Student: The target is the bacterial ribonuclease VapC: MLRAVIDTHALIWYLYGDSRLSLTARNFIEQVAEAGDQLAVSAITLAEMVYLGERERINPQTLERLIAEMASESTLLVEIPLNVAAVLTLKDVPRDIVPELPDRIITATAVSLKLPIITRDRKIQASAISVIW

The starting binder is this nanobody: QVQLVESGGGLVQAGGSLRLSCAASGSDYIIAMMGWYRQAPGKQRDFLAVITSLGNTDYADSVKGRFTISRDNAKNTAYLQMNSLKVEDTAVYYCAAPEPDDIVFDYWGQGTQVTVSS

Folding the sequences together gives this model.
Amino acid sequence: MLRAVIDTHALIWYLYGDSRLSLTARNFIEQVAEAGDQLAVSAITLAEMVYLGERERINPQTLERLIAEMASESTLLVEIPLNVAAVLTLKDVPRDIVPELPDRIITATAVSLKLPIITRDRKIQASAISVIW
Amino acid sequence: QVQLVESGGGLVQAGGSLRLSCAASGSDYIIAMMGWYRQAPGKQRDFLAVITSLGNTDYADSVKGRFTISRDNAKNTAYLQMNSLKVEDTAVYYCAAPEPDDIVFDYWGQGTQVTVSS
């Protein structure tokens, strides 16, 4: 079952074992994996990885690493497409609190699914949804 | 403000080896991720390798098995060991690092020239 939505920063930090992923977030992800449950990855995160790789701003193999993890037997990470329900939910994520569109989309996906979000972003932490960090 | 300085470039014959260093200064923290890119004349910069402060690595397919990235966290320094060098490895080699809270490479060194002769 889906347990949380993970944002782009937290996801990349998880994929690379990066120390910037908080201990709380790492323990939660490990508990989700151990339970055989899943984390939702927004399609906008995949689009961001393509865009940033093309501009030489991140390791361009990051998307390939994500795809390999999603294809693994664990099935921990599941892509969630951007659909009408999530788009309409953007209205519930105030732009003055979450100004960047990709972050708003990821937040709106969590609101629409009624799930907590794994994020370090202080702007998202100021929103009305549950945050894991 | 973080500054990155590459060293160890030079002229080497094909089949030879070089070790590049990238020293980071101006930071009071261990840099979480450091990467290497290169740019040959008239081409786009190519990703080579990345290493996290916890020692996790990733490599471009073109250099797997020949190049090894490593780091010394106490010195905030990354190294690129380049073995079995080929003429097509001739390029300017750049070190990169992100800001502490970002996934993007914001800091770049000036580059060091590596020239591989046949």
């Amino acid at each position: 079952m889906l347990r949380a939505v993970i944002d782009t920063h937290a996801l990349i930090w998880y994929l690379y074992g990066d120390s910037r992923l908080s201990l709380t977030a790492r323990n939660f992800i490990e508990q989700v994996a151990e339970a055989g449950d899943q984390l939702a990855v927004s399609a906008i995160t995949l689009a961001e990885m393509v865009y940033l790789g093309e501009r030489e701003r991140i390791n361009p193999q990051t998307l390939e690493r994500l795809i390999a993890e999603m294809a693994s037997e664990s099935t921990l990470l599941v892509e969630i497409p951007l659909n009408v329900a999530a788009v309409l939910t953007l209205k519930d994520v105030p732009r003055d609190i979450v100004p960047e569109l990709p972050d708003r989309i990821i937040t709106a996906t969590a609101v629409s699914l009624k799930l907590p979000i794994i994020t370090r972003d202080r702007k998202i932490q100021a929103s009305a949804i549950s945050v894991i960090w | 403000q973080v500054q990155l300085v590459e060293s160890g470039g030079g002229l080497v014959q094909a089949g030879g080896s070089l070790r590049l260093s990238c020293a980071a200064s101006g930071s009071d923290y261990i840099i979480a991720m450091m990467g290497w890119y290169r740019q040959a004349p008239g081409k786009q910069r190519d990703f080579l390798a990345v290493i996290t402060s916890l020692g996790n690595t990733d490599y471009a397919d073109s250099v797997k098995g020949r190049f090894t990235i490593s780091r010394d966290n106490a010195k905030n320094t990354a190294y690129l060991q380049m073995n079995s060098l080929k003429v097509e490895d001739t390029a300017v080699y750049y070190c990169a690092a992100p800001e502490p809270d970002d996934i993007v490479f914001d800091y770049w060194g000036q580059g060091t020239q590596v020239t591989v002769s046949s």

How does it sit on the target?

Tutor: The model cannot place it with confidence. All structures and binding effects here are computed, so experiments might show something different. Residues are numbered sequentially along each chain, without an antibody scheme, and each variant is compared with the baseline, the best design so far.

Student: Imagine the substitution Phe105Glu in the binder's CDR3 loop. How would affinity compare?

Tutor: Predicted affinity is lower. Neither version has a reliable placement, so contacts cannot explain why.

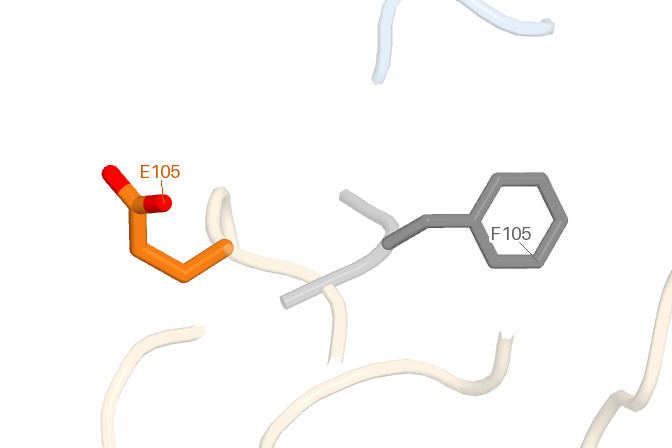
Phe105Glu, with the old binder laid onto the new pose: close-ups show old side chains in gray, new ones in orange and target residues in blue, though none is near enough here. The close-ups each come from a single predicted structure, whose polar contacts are dashed; the text follows the consensus of the predictions, so the two can differ.

Student: Are Met33Ile in CDR1 and Val104Lys in CDR3 together a gain or a loss?

Tutor: A predicted loss. The pose is still uncertain, and neither substitution can be singled out.

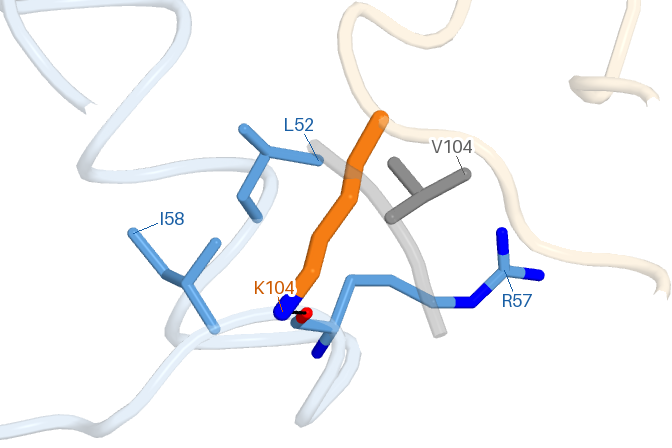
Val104Lys with target Leu52, Arg57 and Ile58.

Student: Does Asp101Trp in CDR3 give the target a stronger partner?

Tutor: Yes, a stronger one is predicted, and it becomes the baseline. A credible pose now emerges, with Trp101 against target Arg20 and Arg120. Its broad aromatic ring probably offers a good surface for these long, positively charged side chains.

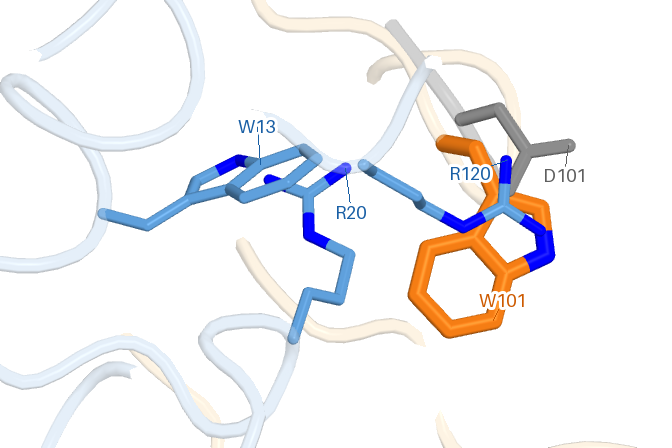
Asp101Trp with target Trp13, Arg20 and Arg120.

Student: In CDR2, Leu54 rests against target Ser19. Does Leu54Ile do anything to binding?

Tutor: It weakens predicted binding. Ile54 touches target Gly17 instead. Binder Thr57 gains a backbone hydrogen bond to target Arg65, while binder Tyr59 loses one to target Gln61. Leucine's shape may simply fit this target loop better.

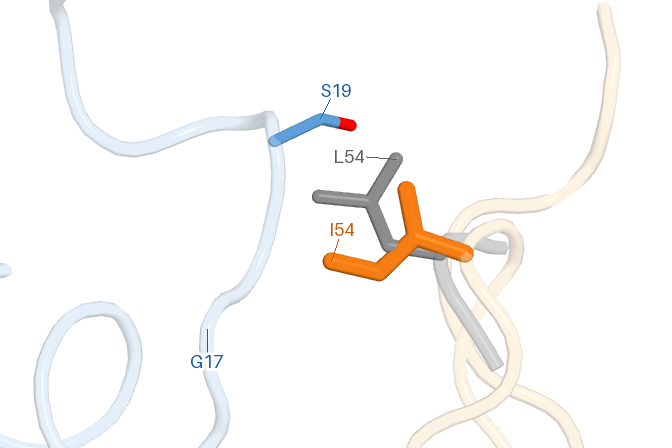
Leu54Ile with target Gly17 and Ser19.

Student: The backbone of binder Tyr59 bonds to target Gln61. Binder Phe105 lies against target Arg57 and Ile58, with a backbone-to-backbone hydrogen bond to Arg57. How would Tyr59Arg with Phe105Pro compare?

Tutor: Predicted affinity is far lower, and the pose becomes unreliable. Proline lacks an amide hydrogen and might disrupt the backbone pairing, but the arginine could also be responsible.

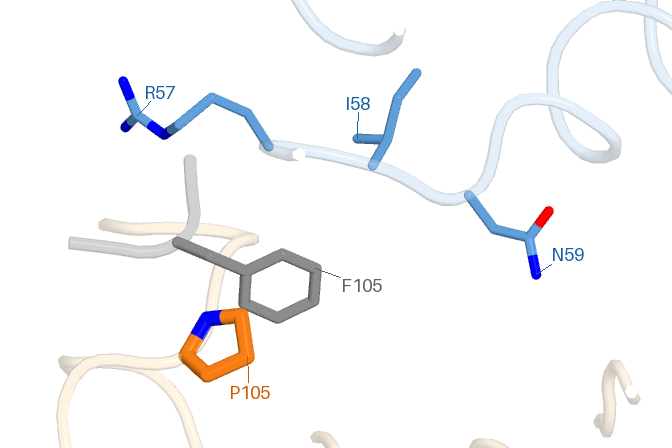
Phe105Pro with target Arg57, Ile58 and Asn59.

Student: In CDR2, Thr52 and Asp58 both touch target Tyr16. Asp58 also hydrogen-bonds to target Tyr16, Asn59 and Gln61 and forms a salt bridge with Arg65. Is Thr52Asn with Asp58Asn a gain or a loss?

Tutor: A large predicted loss, with no trustworthy placement. Neutral asparagine cannot form that salt bridge, a plausible cause, though the change at 52 may contribute.

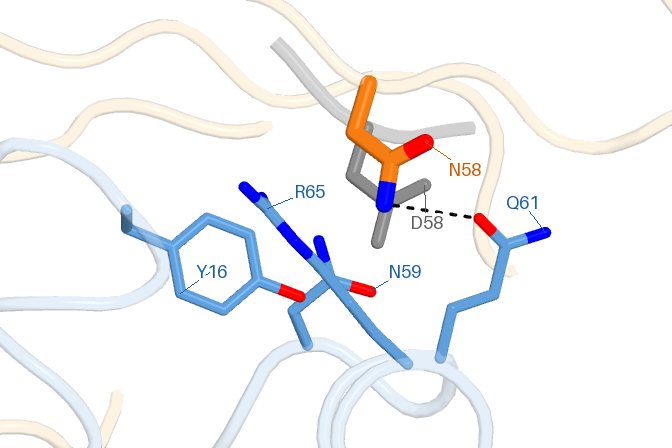
Asp58Asn with target Tyr16, Asn59, Gln61 and Arg65.

Student: CDR3's Ile103 nestles against target His9, Ile12 and Ile58. Does Ile103Tyr make a stronger partner?

Tutor: No, a much weaker one in the model, which can no longer settle on a pose. This largely nonpolar site seems fitted to isoleucine, and tyrosine is probably too bulky.

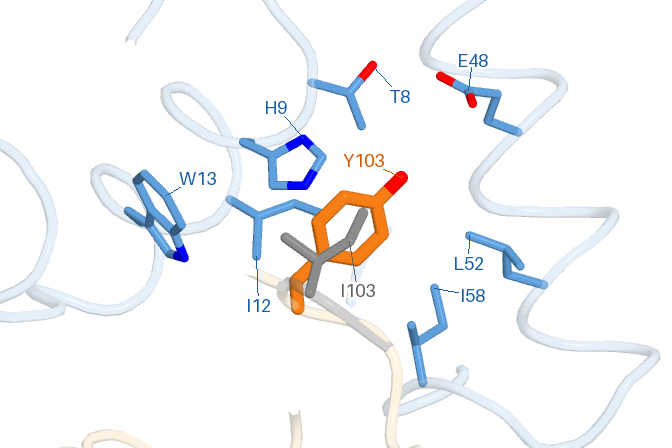
Ile103Tyr with target residues including His9, Ile12, Trp13 and Ile58.

Student: CDR1's Ala32 touches target Arg20, and Phe105 still lies along target Arg57 and Ile58. Do Ala32Pro and Phe105Trp together change binding?

Tutor: They greatly strengthen predicted binding, and both carry forward. Each keeps its predecessor's contacts, while binder Asp58 loses its bond to target Asn59 and binder Asp106 its salt bridge with target Arg57. The contacts don't explain the gain. Proline may stiffen CDR1, or tryptophan may cover more surface, but their effects cannot be separated.

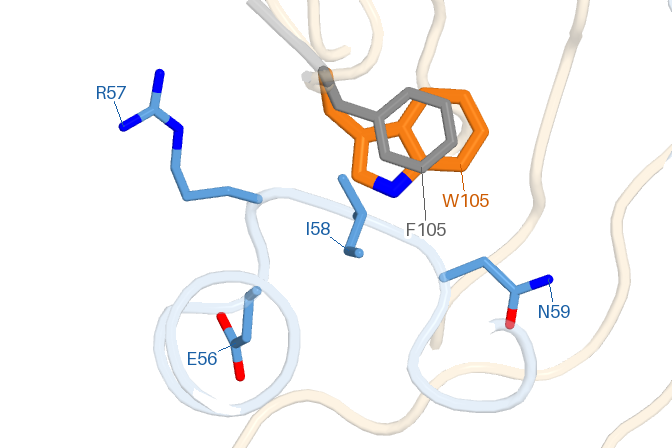
Phe105Trp with target Glu56, Arg57, Ile58 and Asn59.

Student: CDR2's Asn56 leans on target Tyr16 and hydrogen-bonds to the backbone of Tyr16 and Gly17. How would Asn56Thr compare?

Tutor: Predicted affinity is higher, giving a new baseline. Thr56 keeps both interactions with Tyr16 but drops the Gly17 bond. Perhaps its compact, less flexible side chain fits better, outweighing that bond.

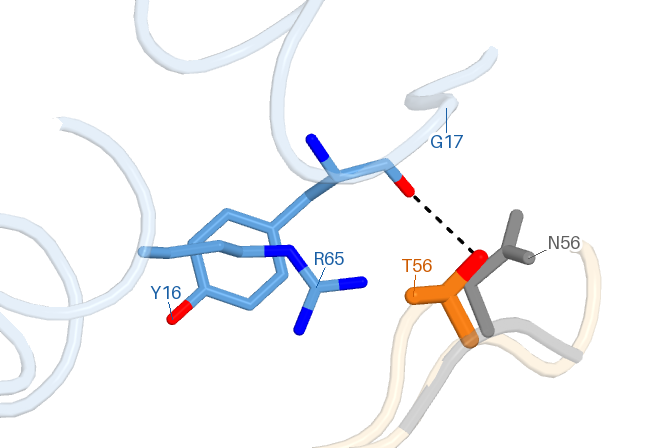
Asn56Thr with target Tyr16, Gly17 and Arg65.

Student: Back to Leu54, beside target Ser19. Is Leu54His a gain or a loss?

Tutor: A predicted loss. His54 still touches Ser19, but binder Ser53 loses its hydrogen bond to that residue. New contacts elsewhere, from binder Val50 and Trp105 to target Asn59 and binder Thr52 to target Tyr16, do not compensate. Again, leucine's shape seems to suit the loop best.

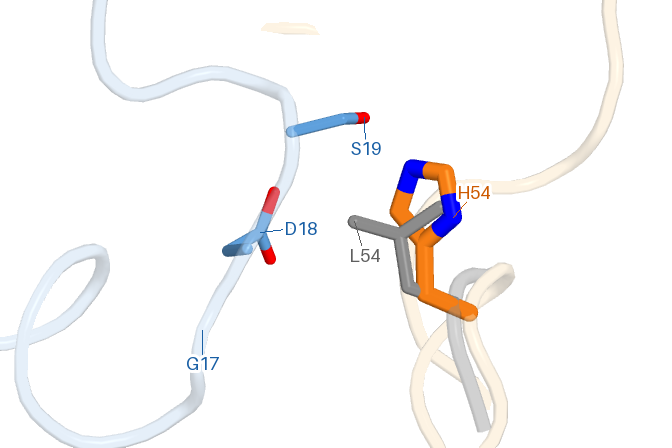
Leu54His with target Gly17, Asp18 and Ser19.

Student: Binder Asp58 now touches target Tyr16 and Gln61, hydrogen-bonding to Tyr16 and pairing with Arg65. Does Asp58Ser alone make a stronger partner?

Tutor: No, a far weaker one is predicted, with an uncertain pose. Serine is shorter and uncharged. Together with the asparagine variant, this suggests that the carboxylate anchors CDR2.

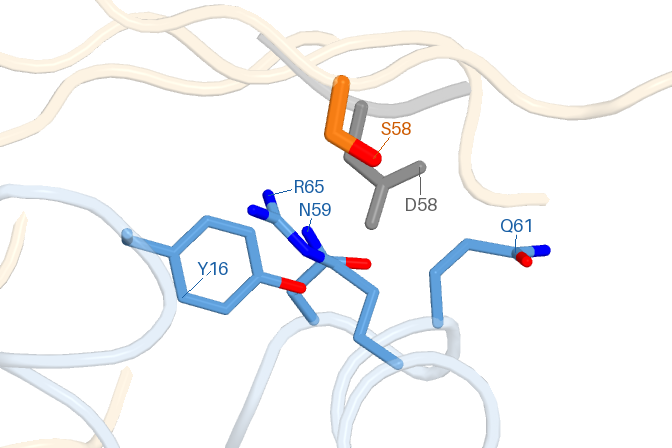
Asp58Ser with target Tyr16, Asn59, Gln61 and Arg65.

Student: Binder Pro32 meets target Arg20, and Ile103 sits among target His9, Ile12 and Ile58. What do Pro32Ile and Ile103Asn do together?

Tutor: They sharply weaken predicted binding and leave the placement in doubt. A polar amide probably suits the site around 103 poorly, although losing the proline could matter too.

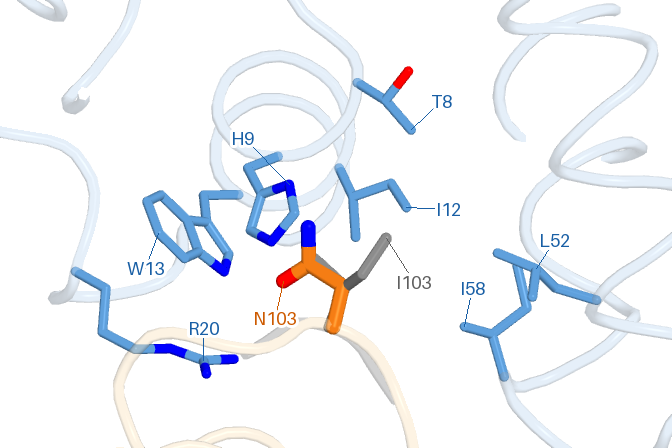
Ile103Asn, laid onto the earlier design's pose, with target residues including His9, Ile12, Trp13 and Ile58.

Student: How would Ile103Ser alone compare, at that same site?

Tutor: Predicted affinity is much lower. Ser103 touches and hydrogen-bonds to target His9 but loses Ile12 and Ile58. Binder Glu99 and Pro100 gain backbone bonds to target Arg20 and Arg120, respectively, while Trp101 comes away from Arg20. Hydrogen bonds apparently cannot replace a well-fitted hydrophobic side chain here.

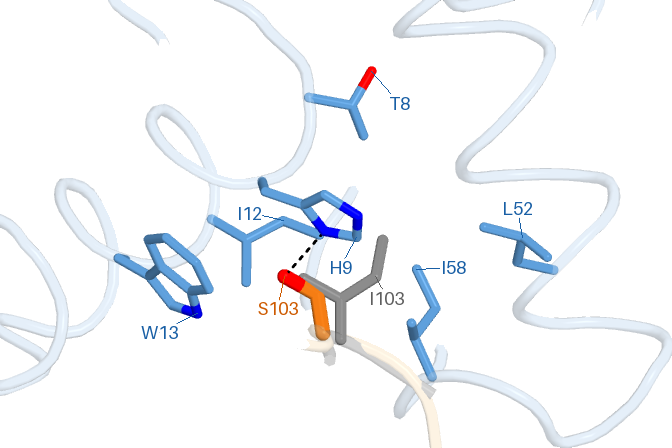
Ile103Ser with target residues including His9, Ile12, Trp13 and Ile58.

Student: Binder Trp101 lies against target Arg20 and Arg120. Is the reversal, Trp101Asp, a gain or a loss?

Tutor: A predicted loss, even though Asp101 forms a salt bridge with Arg120 and binder Glu99 gains a backbone bond to Arg20. An exposed charge pair competes with water and may be worth less than the ring's broad contact.

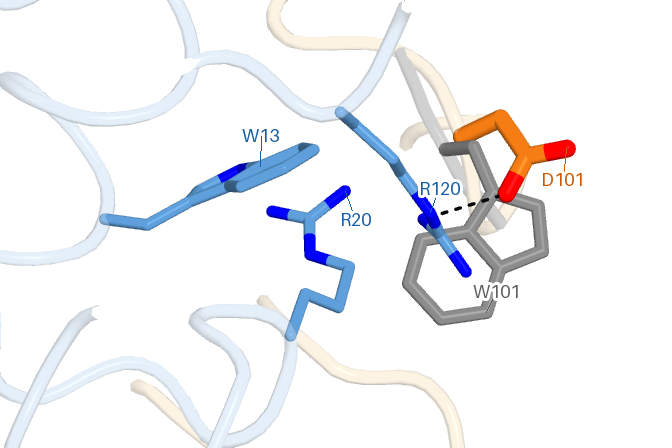
Trp101Asp with target Trp13, Arg20 and Arg120.

Student: CDR3's Pro98 only grazes target Arg20. Does Pro98Tyr make a stronger partner?

Tutor: No, a far weaker one is predicted, without a dependable pose. So light a contact cannot explain that. Proline may hold the loop in shape, or tyrosine may not fit.

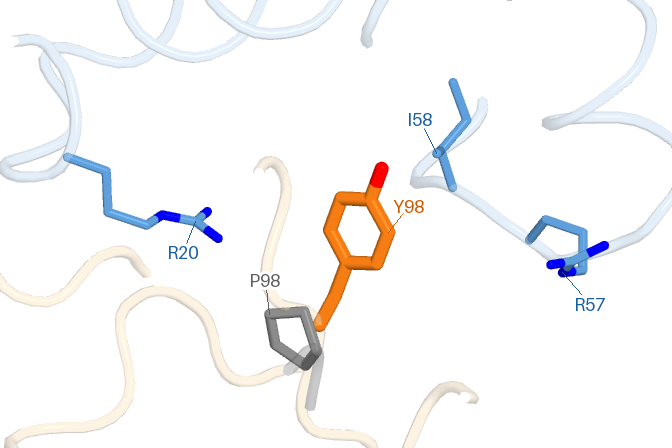
Pro98Tyr, laid onto the earlier design's pose, with target Arg20, Arg57 and Ile58.

Student: The backbone of nearby Pro100 hydrogen-bonds to target Arg20. Does Pro100Tyr do anything?

Tutor: It strengthens predicted binding and joins the baseline. Tyr100 keeps the backbone bond and also lies against Arg20, possibly adding a cation–pi attraction between ring and charge.

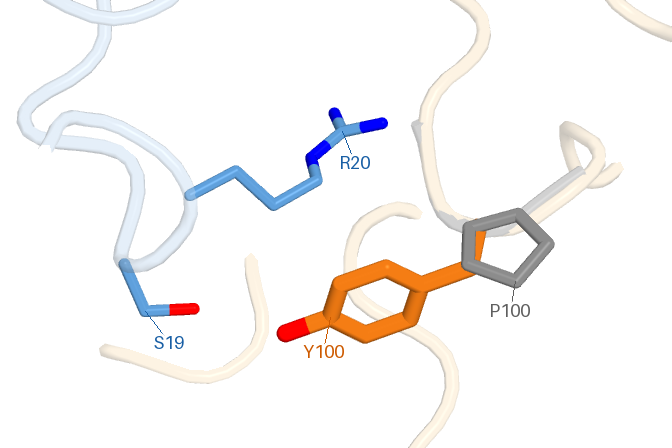
Pro100Tyr with target Ser19 and Arg20.

Student: Binder Thr56 touches target Tyr16 and bonds to its backbone, while the backbone of CDR3's Asp102 bonds to target Arg20. How would Thr56Val with Asp102Leu compare?

Tutor: Predicted affinity is far lower, and confidence in the pose is lost. Valine lacks threonine's hydrogen-bonding hydroxyl, and leucine removes a negative charge near Arg20. Either could be the cause.

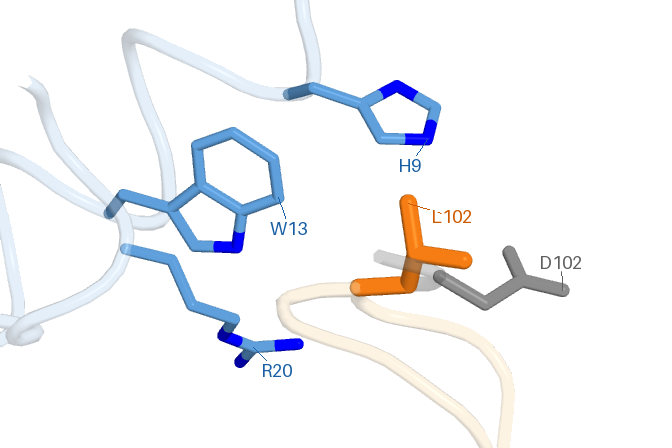
Asp102Leu, laid onto the earlier design's pose, with target His9, Trp13 and Arg20.

Student: Which design is best overall?

Tutor: The one carrying Ala32Pro, Asn56Thr, Pro100Tyr, Asp101Trp and Phe105Trp. It has a confidently modelled interface and far better predicted binding than the start.

Its sequence is: QVQLVESGGGLVQAGGSLRLSCAASGSDYIIPMMGWYRQAPGKQRDFLAVITSLGTTDYADSVKGRFTISRDNAKNTAYLQMNSLKVEDTAVYYCAAPEYWDIVWDYWGQGTQVTVSS

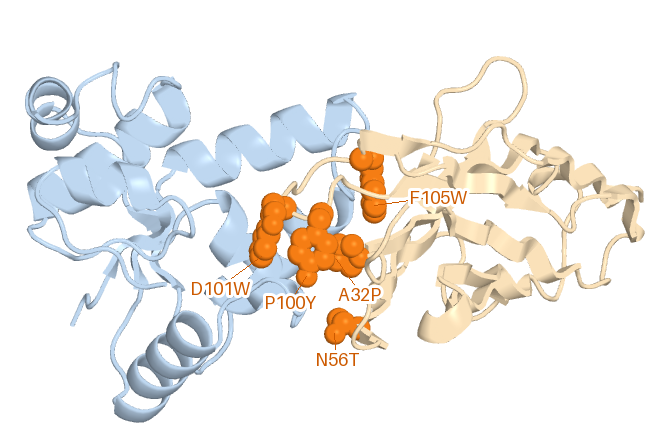
The final complex, with the target pale blue, the binder pale orange and side chains that differ from the start as orange spheres.

Student: So what does this target want from a binder?

Tutor: In CDR3, the predictions favor aromatic rings at 100 and 101, against target Arg20 and, for Trp101, also Trp13 and Arg120. They favor isoleucine at 103, which ends up against target His9, Ile12 and Trp13, and proline at 98. Trp105, with its backbone paired to target Arg57, and CDR1's Pro32 are supported as a pair.

In CDR2, they favor leucine at 54 beside target Ser19, threonine at 56 against Tyr16, and aspartate at 58 for Tyr16 and Arg65. The binder's framework also contributes in the model, though it was never varied: Tyr37 bonds to the backbone of target Ile58, Arg45 pairs with Glu56, and Phe47 covers Asn59, Pro60 and Gln61.

The predictions argue against removing the charge at 58, placing tyrosine at 98, or making 103 polar or much larger. They also caution against choosing a residue just for an extra hydrogen bond or salt bridge, since fit appears to matter more at 56, 101 and 103.